# Side-chain changes in a minibinder against a WbuC-family cupin

Target, a WbuC-family cupin fold metalloprotein from Desulfovibrionaceae (possibly one domain of it): MTARRINPYATISDHERWTSVDPALMAAKTAAAAANPRRREIHVLHAGDDDPLQRMLNAMQPGTYIRPHRHLHPAKSETFIVLTGRAGFVLWEGDTPDLDSAGYVLLNRDHGSYVVDIRPGVWHGIVCLAPDTVLFEVKNGPYAPHSDKDFAPWAPEPDTPEAVAYVEELEQRFL

Starting binder, 69 residues: MSIAEMKAKIKPFIKAAVAYNFDLTLETPDGNLVTYKPEDLLRMLEGGEMPDDLVEAAFKKMREIGDKY

Predicted structure:
Amino acid sequence: MTARRINPYATISDHERWTSVDPALMAAKTAAAAANPRRREIHVLHAGDDDPLQRMLNAMQPGTYIRPHRHLHPAKSETFIVLTGRAGFVLWEGDTPDLDSAGYVLLNRDHGSYVVDIRPGVWHGIVCLAPDTVLFEVKNGPYAPHSDKDFAPWAPEPDTPEAVAYVEELEQRFL
Amino acid sequence: MSIAEMKAKIKPFIKAAVAYNFDLTLETPDGNLVTYKPEDLLRMLEGGEMPDDLVEAAFKKMREIGDKY
Repeated sequence: MTARRINPYATISDHERWTSVDPALMAAKTAAAAANPRRREIHVLHAGDDDPLQRMLNAMQPGTYIRPHRHLHPAKSETFIVLTGRAGFVLWEGDTPDLDSAGYVLLNRDHGSYVVDIRPGVWHGIVCLAPDTVLFEVKNGPYAPHSDKDFAPWAPEPDTPEAVAYVEELEQRFL
Repeated sequence: MSIAEMKAKIKPFIKAAVAYNFDLTLETPDGNLVTYKPEDLLRMLEGGEMPDDLVEAAFKKMREIGDKY
């Protein structure tokens, strides 16, 4: 499947009726993530921001930083399915930065750990633990540009040495 | 964040836009939308001629896209 570029970080499937995710699309997205300075590439499957069901591929390489966040305004349920590779999910207990009390879920395609489901309002972070990792991500829409994500107050700013160190710290939790 | 820090952050983003031949629409301080060829933005940035207001607009666009995707 050929994807249309919609911004420097994302592509979308053009389709009228249906589309599929195939090996060529998967390879193109993991290659684009490798070439992207932030080590991540999104492929959108939903029709647009107003679609009541947001569905996308999140292709990533080790070193990507996904800023810890939650979905509460509006409340969104969110499911991730590992299609290839390995990803670690950090799920905080309440509004604390404490990593010792956090929950940890490893999605590992090769070991049968495929899915994590996250209730609205849970602070969560994601680390990429293998090259060429792709997650299928689904959450309720629509996209709310001003309130879709609350970023965790303890999460470092993207593109800082603090963010690099934080990613390494989170990775260590999944040895 | 200083203007110098913003310049360092937006440079890879603008280079990605150049590589993809993806024009960037930025909001000026007047509230107007202006579409730039990414090569022009990169030339201004590397030449030290990018106005501070435009640096801030590009940084805001990068953050909006990054926060969404």

The site on the target included residues R5 to A10, a loop and strand running from N36 to V44, and loop residues such as D49, Y143 and D159. The binder met it mainly through helix 1, the loop after it, helix 3 and the terminal Y69.

Nothing was measured, and all structures and effects on binding were computed. Each design was compared with the parent sequence, the best found up to that point.

## Design 1

With K to Y at position 68, in helix 3, the variant was predicted to bind worse than the parent sequence. The lysine had formed a salt bridge with target D49 and rested against target Y143. Tyrosine touched both but offered D49 a neutral hydrogen bond, so the missing charge was a likely cause. Binder F22 also lost contact with target R5.

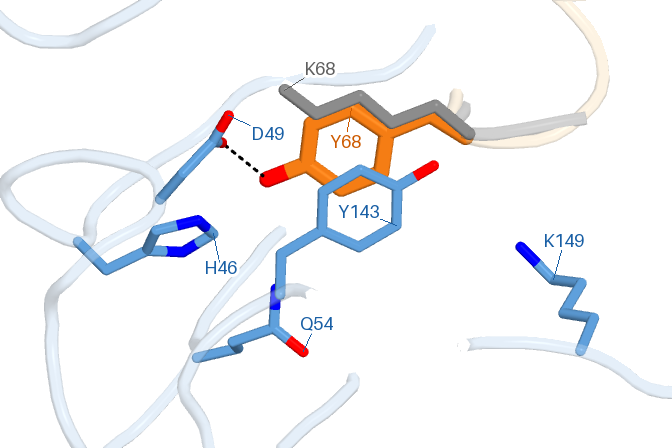
K to Y at position 68 near target D49 and Y143, with the old side chain gray, the new one orange and target residues blue. Each close-up shows one of several predicted models, with close polar atoms joined by dashes; the text follows the consensus of the predictions, so the two can differ.

## Design 2

Under I to Q at position 65, in helix 3, the modelled interface became weaker. Both side chains lay against target N7 and Y9, and glutamine added a hydrogen bond to N7. That bond may not have repaid the cost of removing water from a polar amide.

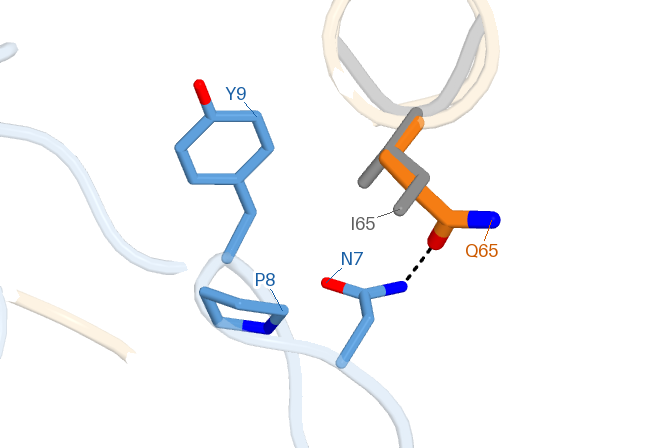
I to Q at position 65, beside target N7, P8 and Y9.

## Design 3

P to F at position 12, in helix 1, together with I to L at position 65 decreased predicted binding. Phenylalanine extended the proline's contact with target P37 to N36, while leucine kept the isoleucine's partners. These contacts did not explain the decline.

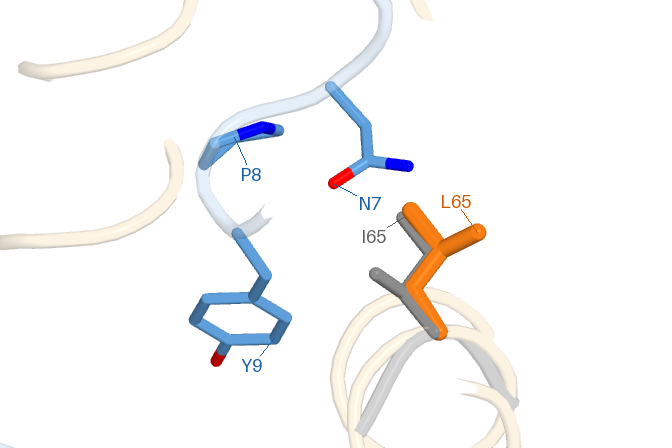
I to L at position 65, beside target N7, P8 and Y9.

## Design 4

The variant with F to W at position 22 and G to N at position 66 was predicted to bind better than the parent sequence. In the loop after helix 1, tryptophan gave up target R5, stayed against I6, N7 and P8, and hydrogen bonded to the I6 backbone, which a phenylalanine ring cannot do.

In helix 3, glycine had bonded to target R38 through its backbone, whereas asparagine used its side chain and also touched target Y9. Binder Y69 gained a backbone bond to target R40. Neither change could be credited alone, and both entered the parent sequence.

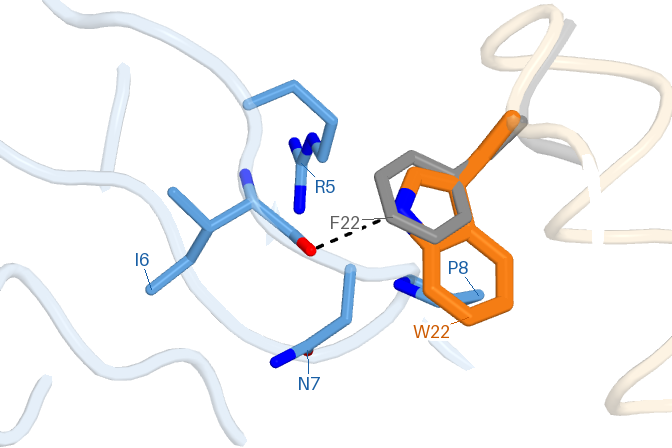
F to W at position 22, beside target R5, I6, N7 and P8.

## Design 5

K to Y at position 68, applied to the new parent sequence, weakened the computed interface. A hydrogen bond again replaced the salt bridge to target D49, and binder W22 no longer nestled against target I6. The repeat supported a preference for positive charge here.

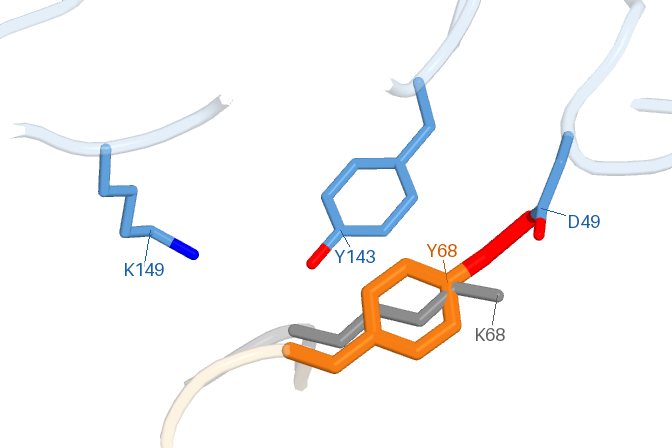
K to Y at position 68, beside target D49, Y143 and K149.

## Design 6

For Y to N at position 69, the predicted effect on binding was a decrease. The tyrosine had fitted against target I6, N7, A10, I42 and V44, a largely nonpolar patch. Asparagine kept the backbone bonds to target R38 and R40 but left that patch uncovered, which probably accounted for the loss.

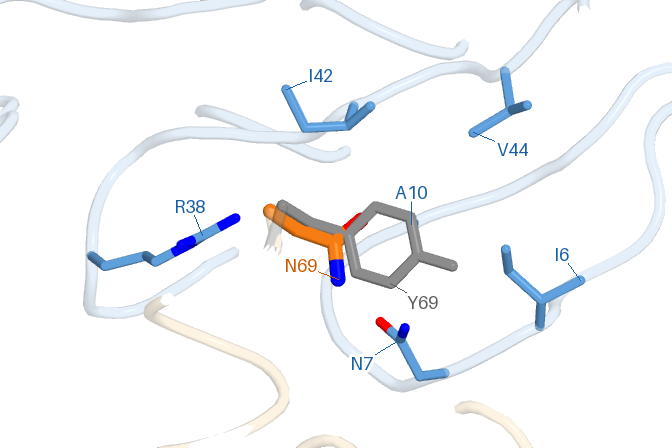
Y to N at position 69, with target I6, N7, A10, R38, I42 and V44.

## Design 7

Carrying K to L at position 9 and I to L at position 65, the variant was expected to bind about as well as the parent sequence. In helix 1, leucine traded the lysine's hydrogen bond to the target D159 backbone for simple contact, while L65 retained target N7 and Y9. Binder R63 gained a salt bridge to D159 and no longer sat near the like-charged target R67, perhaps compensating. Neither change was kept.

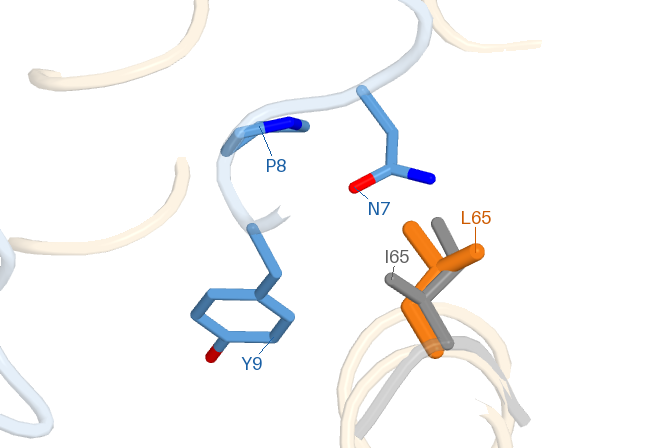
I to L at position 65, beside target N7, P8 and Y9.

## Design 8

Under F to Y at position 13 and D to I at position 67, the modelled interface weakened. In helix 1, either ring lay against target P8 and Y9. In helix 3, isoleucine preserved the contacts with target K149 and F151 but lost the aspartate's salt bridge to target R67. Binder W22 also lost its bond to target I6. Either loss could have mattered, and the two changes were not separated.

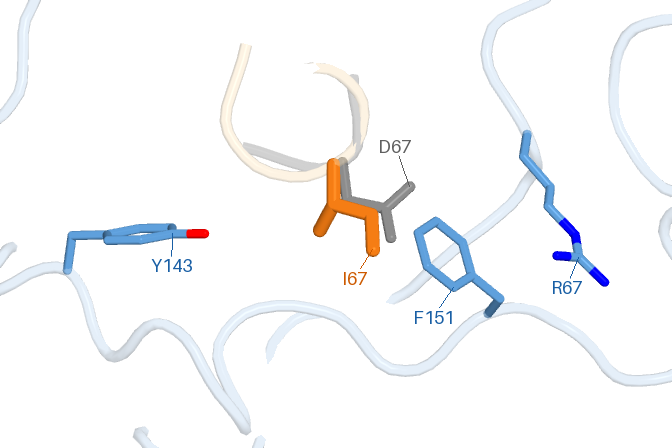
D to I at position 67, beside target R67, Y143 and F151.

## Design 9

I to H at position 65 with K to E at position 68 caused a large decrease in predicted binding. Histidine added contacts with target P8 and R38. Glutamate abandoned target D49 and Y143 for N7, R38, R40 and P145, and binder K9 and W22 lost their hydrogen bonds. Repulsion from D49 may have rearranged the interface, although the histidine could also have contributed.

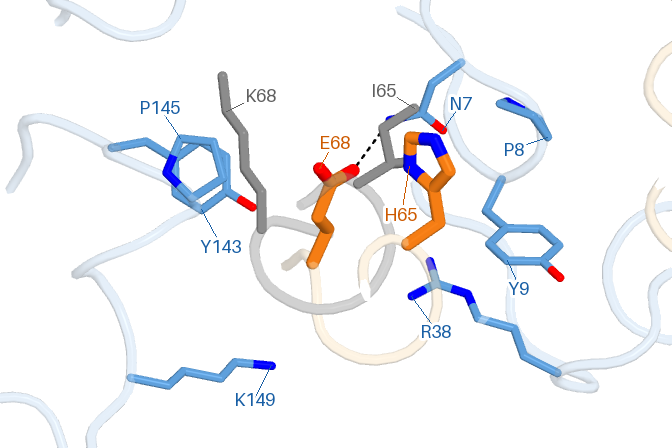
K to E at position 68 and I to H at position 65, with target N7, Y9, R38, Y143 and P145.

## Design 10

Next to the parent sequence, the variant with Y to F at position 69 was predicted to bind about equally well. Phenylalanine covered the same target patch and kept the backbone bond to R40, though not to R38. The ring therefore seemed to matter more than its hydroxyl. Tyrosine was retained.

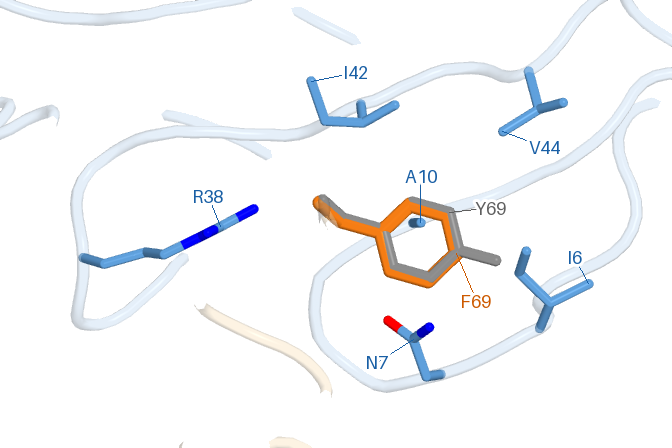
Y to F at position 69, with target I6, N7, A10, R38, I42 and V44.

## Design 11

With Y to S at position 69, the computed interface became weaker. Serine hydrogen bonded to target R38, but of the tyrosine's patch it reached only I42, and binder N66 lost contact with target Y9. As with asparagine, polar bonds apparently could not replace a buried ring.

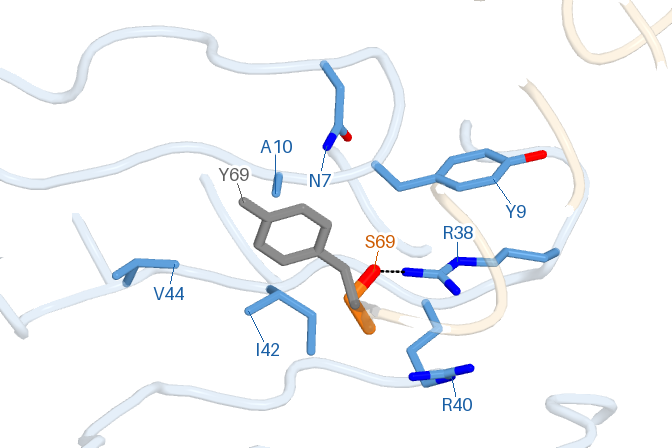
Y to S at position 69, with target A10, R38, R40, I42 and V44.

## Design 12

A to E at position 16, in helix 1, lowered predicted binding. Alanine had only grazed target P8, and glutamate merely brushed P8, A35, N36 and P37. None of these offered a positive partner, so the charge was probably poorly accommodated. Binder Y69 also lost its backbone bond to target R40.

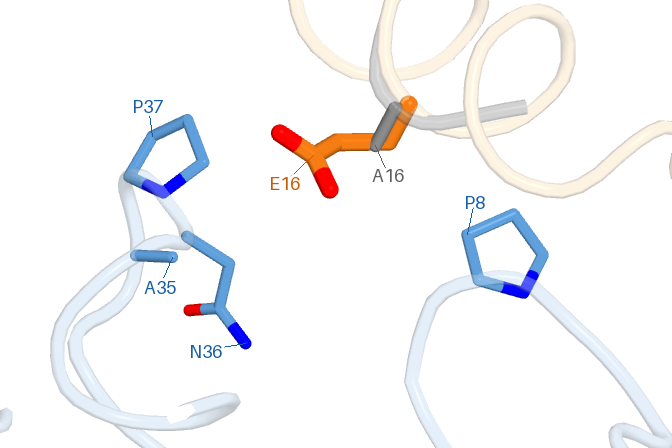
A to E at position 16, near target P8, A35, N36 and P37.

## Design 13

The variant with A to L at position 16 was predicted to bind better than the parent sequence. Where alanine had fallen short, leucine settled against target P8, Y9, N36 and P37. Proline and tyrosine rings present nonpolar faces, so leucine probably filled a hydrophobic gap between them. This change joined the parent sequence.

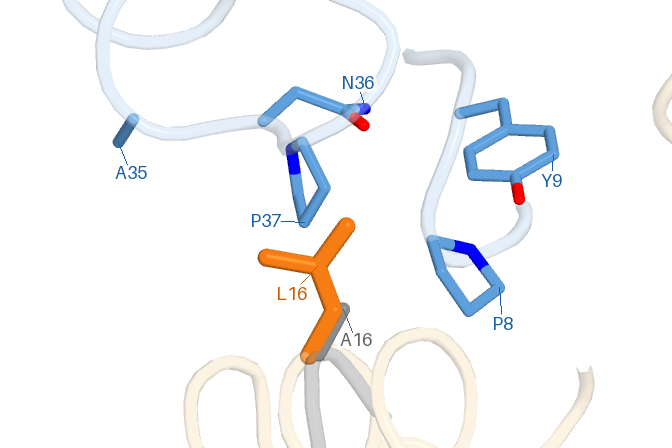
A to L at position 16, among target P8, Y9, N36 and P37.

## Design 14

Under K to I at position 9, the modelled interface was neither clearly stronger nor weaker. Isoleucine touched target D159 without the lysine's hydrogen bond or the salt bridge it made in this parent sequence. New contacts, from binder R63 to target P158 and binder Y20 to target P8, may have offset the loss. Lysine stayed.

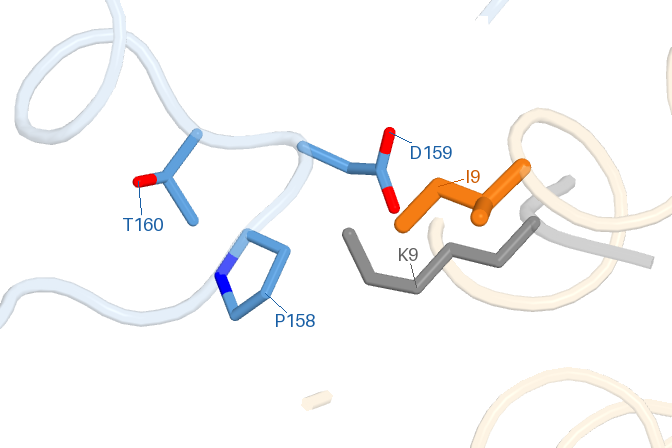
K to I at position 9, beside target P158, D159 and T160.

## Design 15

K to I at position 9 combined with I to L at position 65 left predicted binding about unchanged. Binder I9 behaved as before, and leucine again lay against target N7 and Y9, although binder L16 and W22 lost some packing. Since isoleucine at position 9 had been neutral alone, leucine at position 65 appeared neutral too. Neither was adopted.

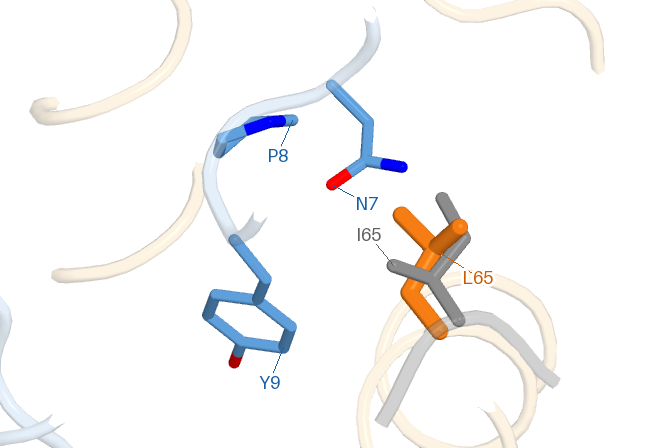
I to L at position 65, beside target N7, P8 and Y9.

## Design 16

With L to F at position 16 and W to I at position 22, the variant was predicted to bind far worse than the parent sequence. Phenylalanine left target P8 and Y9 to lie against A35, N36 and P37. Isoleucine touched only target R5, forfeiting the tryptophan's packing and its bond to I6. Both positions thus let go of the target's I6 to Y9 stretch, a plausible cause, though their shares were unknown.

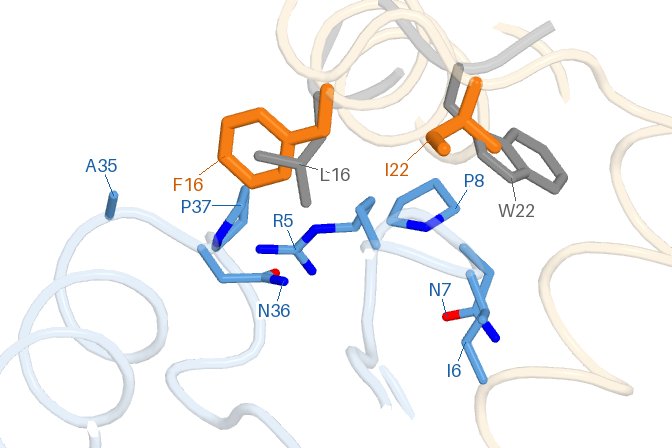
L to F at position 16 and W to I at position 22, with target R5 to P8 and A35 to P37.

## The final design

Design 13 was the best overall and was predicted to bind far better than the starting binder. It carried A to L at position 16, F to W at position 22 and G to N at position 66.

Final sequence: MSIAEMKAKIKPFIKLAVAYNWDLTLETPDGNLVTYKPEDLLRMLEGGEMPDDLVEAAFKKMREINDKY

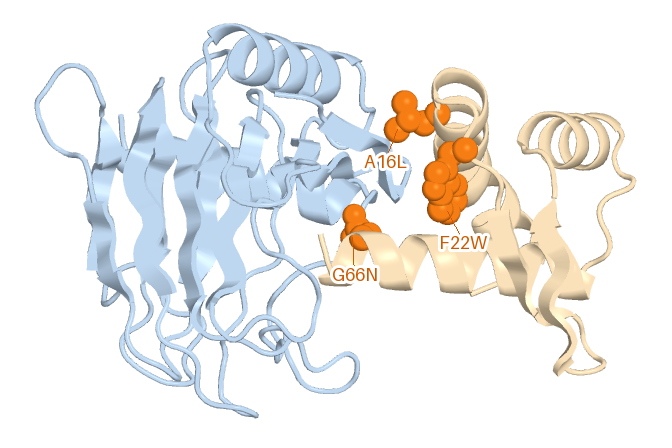
The final complex, with the target pale blue, the binder pale orange and side chains that differ from the start as orange spheres.

## What the target favored

The predictions favored close, mostly nonpolar coverage of target I6 to A10 and its neighbors. That meant an aromatic ring at binder position 69, leucine at 16, and isoleucine or leucine at 65. Tryptophan at 22 and asparagine at 66, each supplying packing and a hydrogen bond, were favored as a pair.

Among charged positions, the predictions favored lysine at 68 opposite target D49 and, less certainly, aspartate at 67 opposite target R67. Position 9 tolerated nonpolar replacements.

The changes to avoid, by these predictions, were small polar residues at 69, glutamate at 16, glutamine at 65 and tyrosine at 68. Glutamate at 68, isoleucine at 22 and phenylalanine at 12 or 16 were also suspect, but appeared only in paired changes.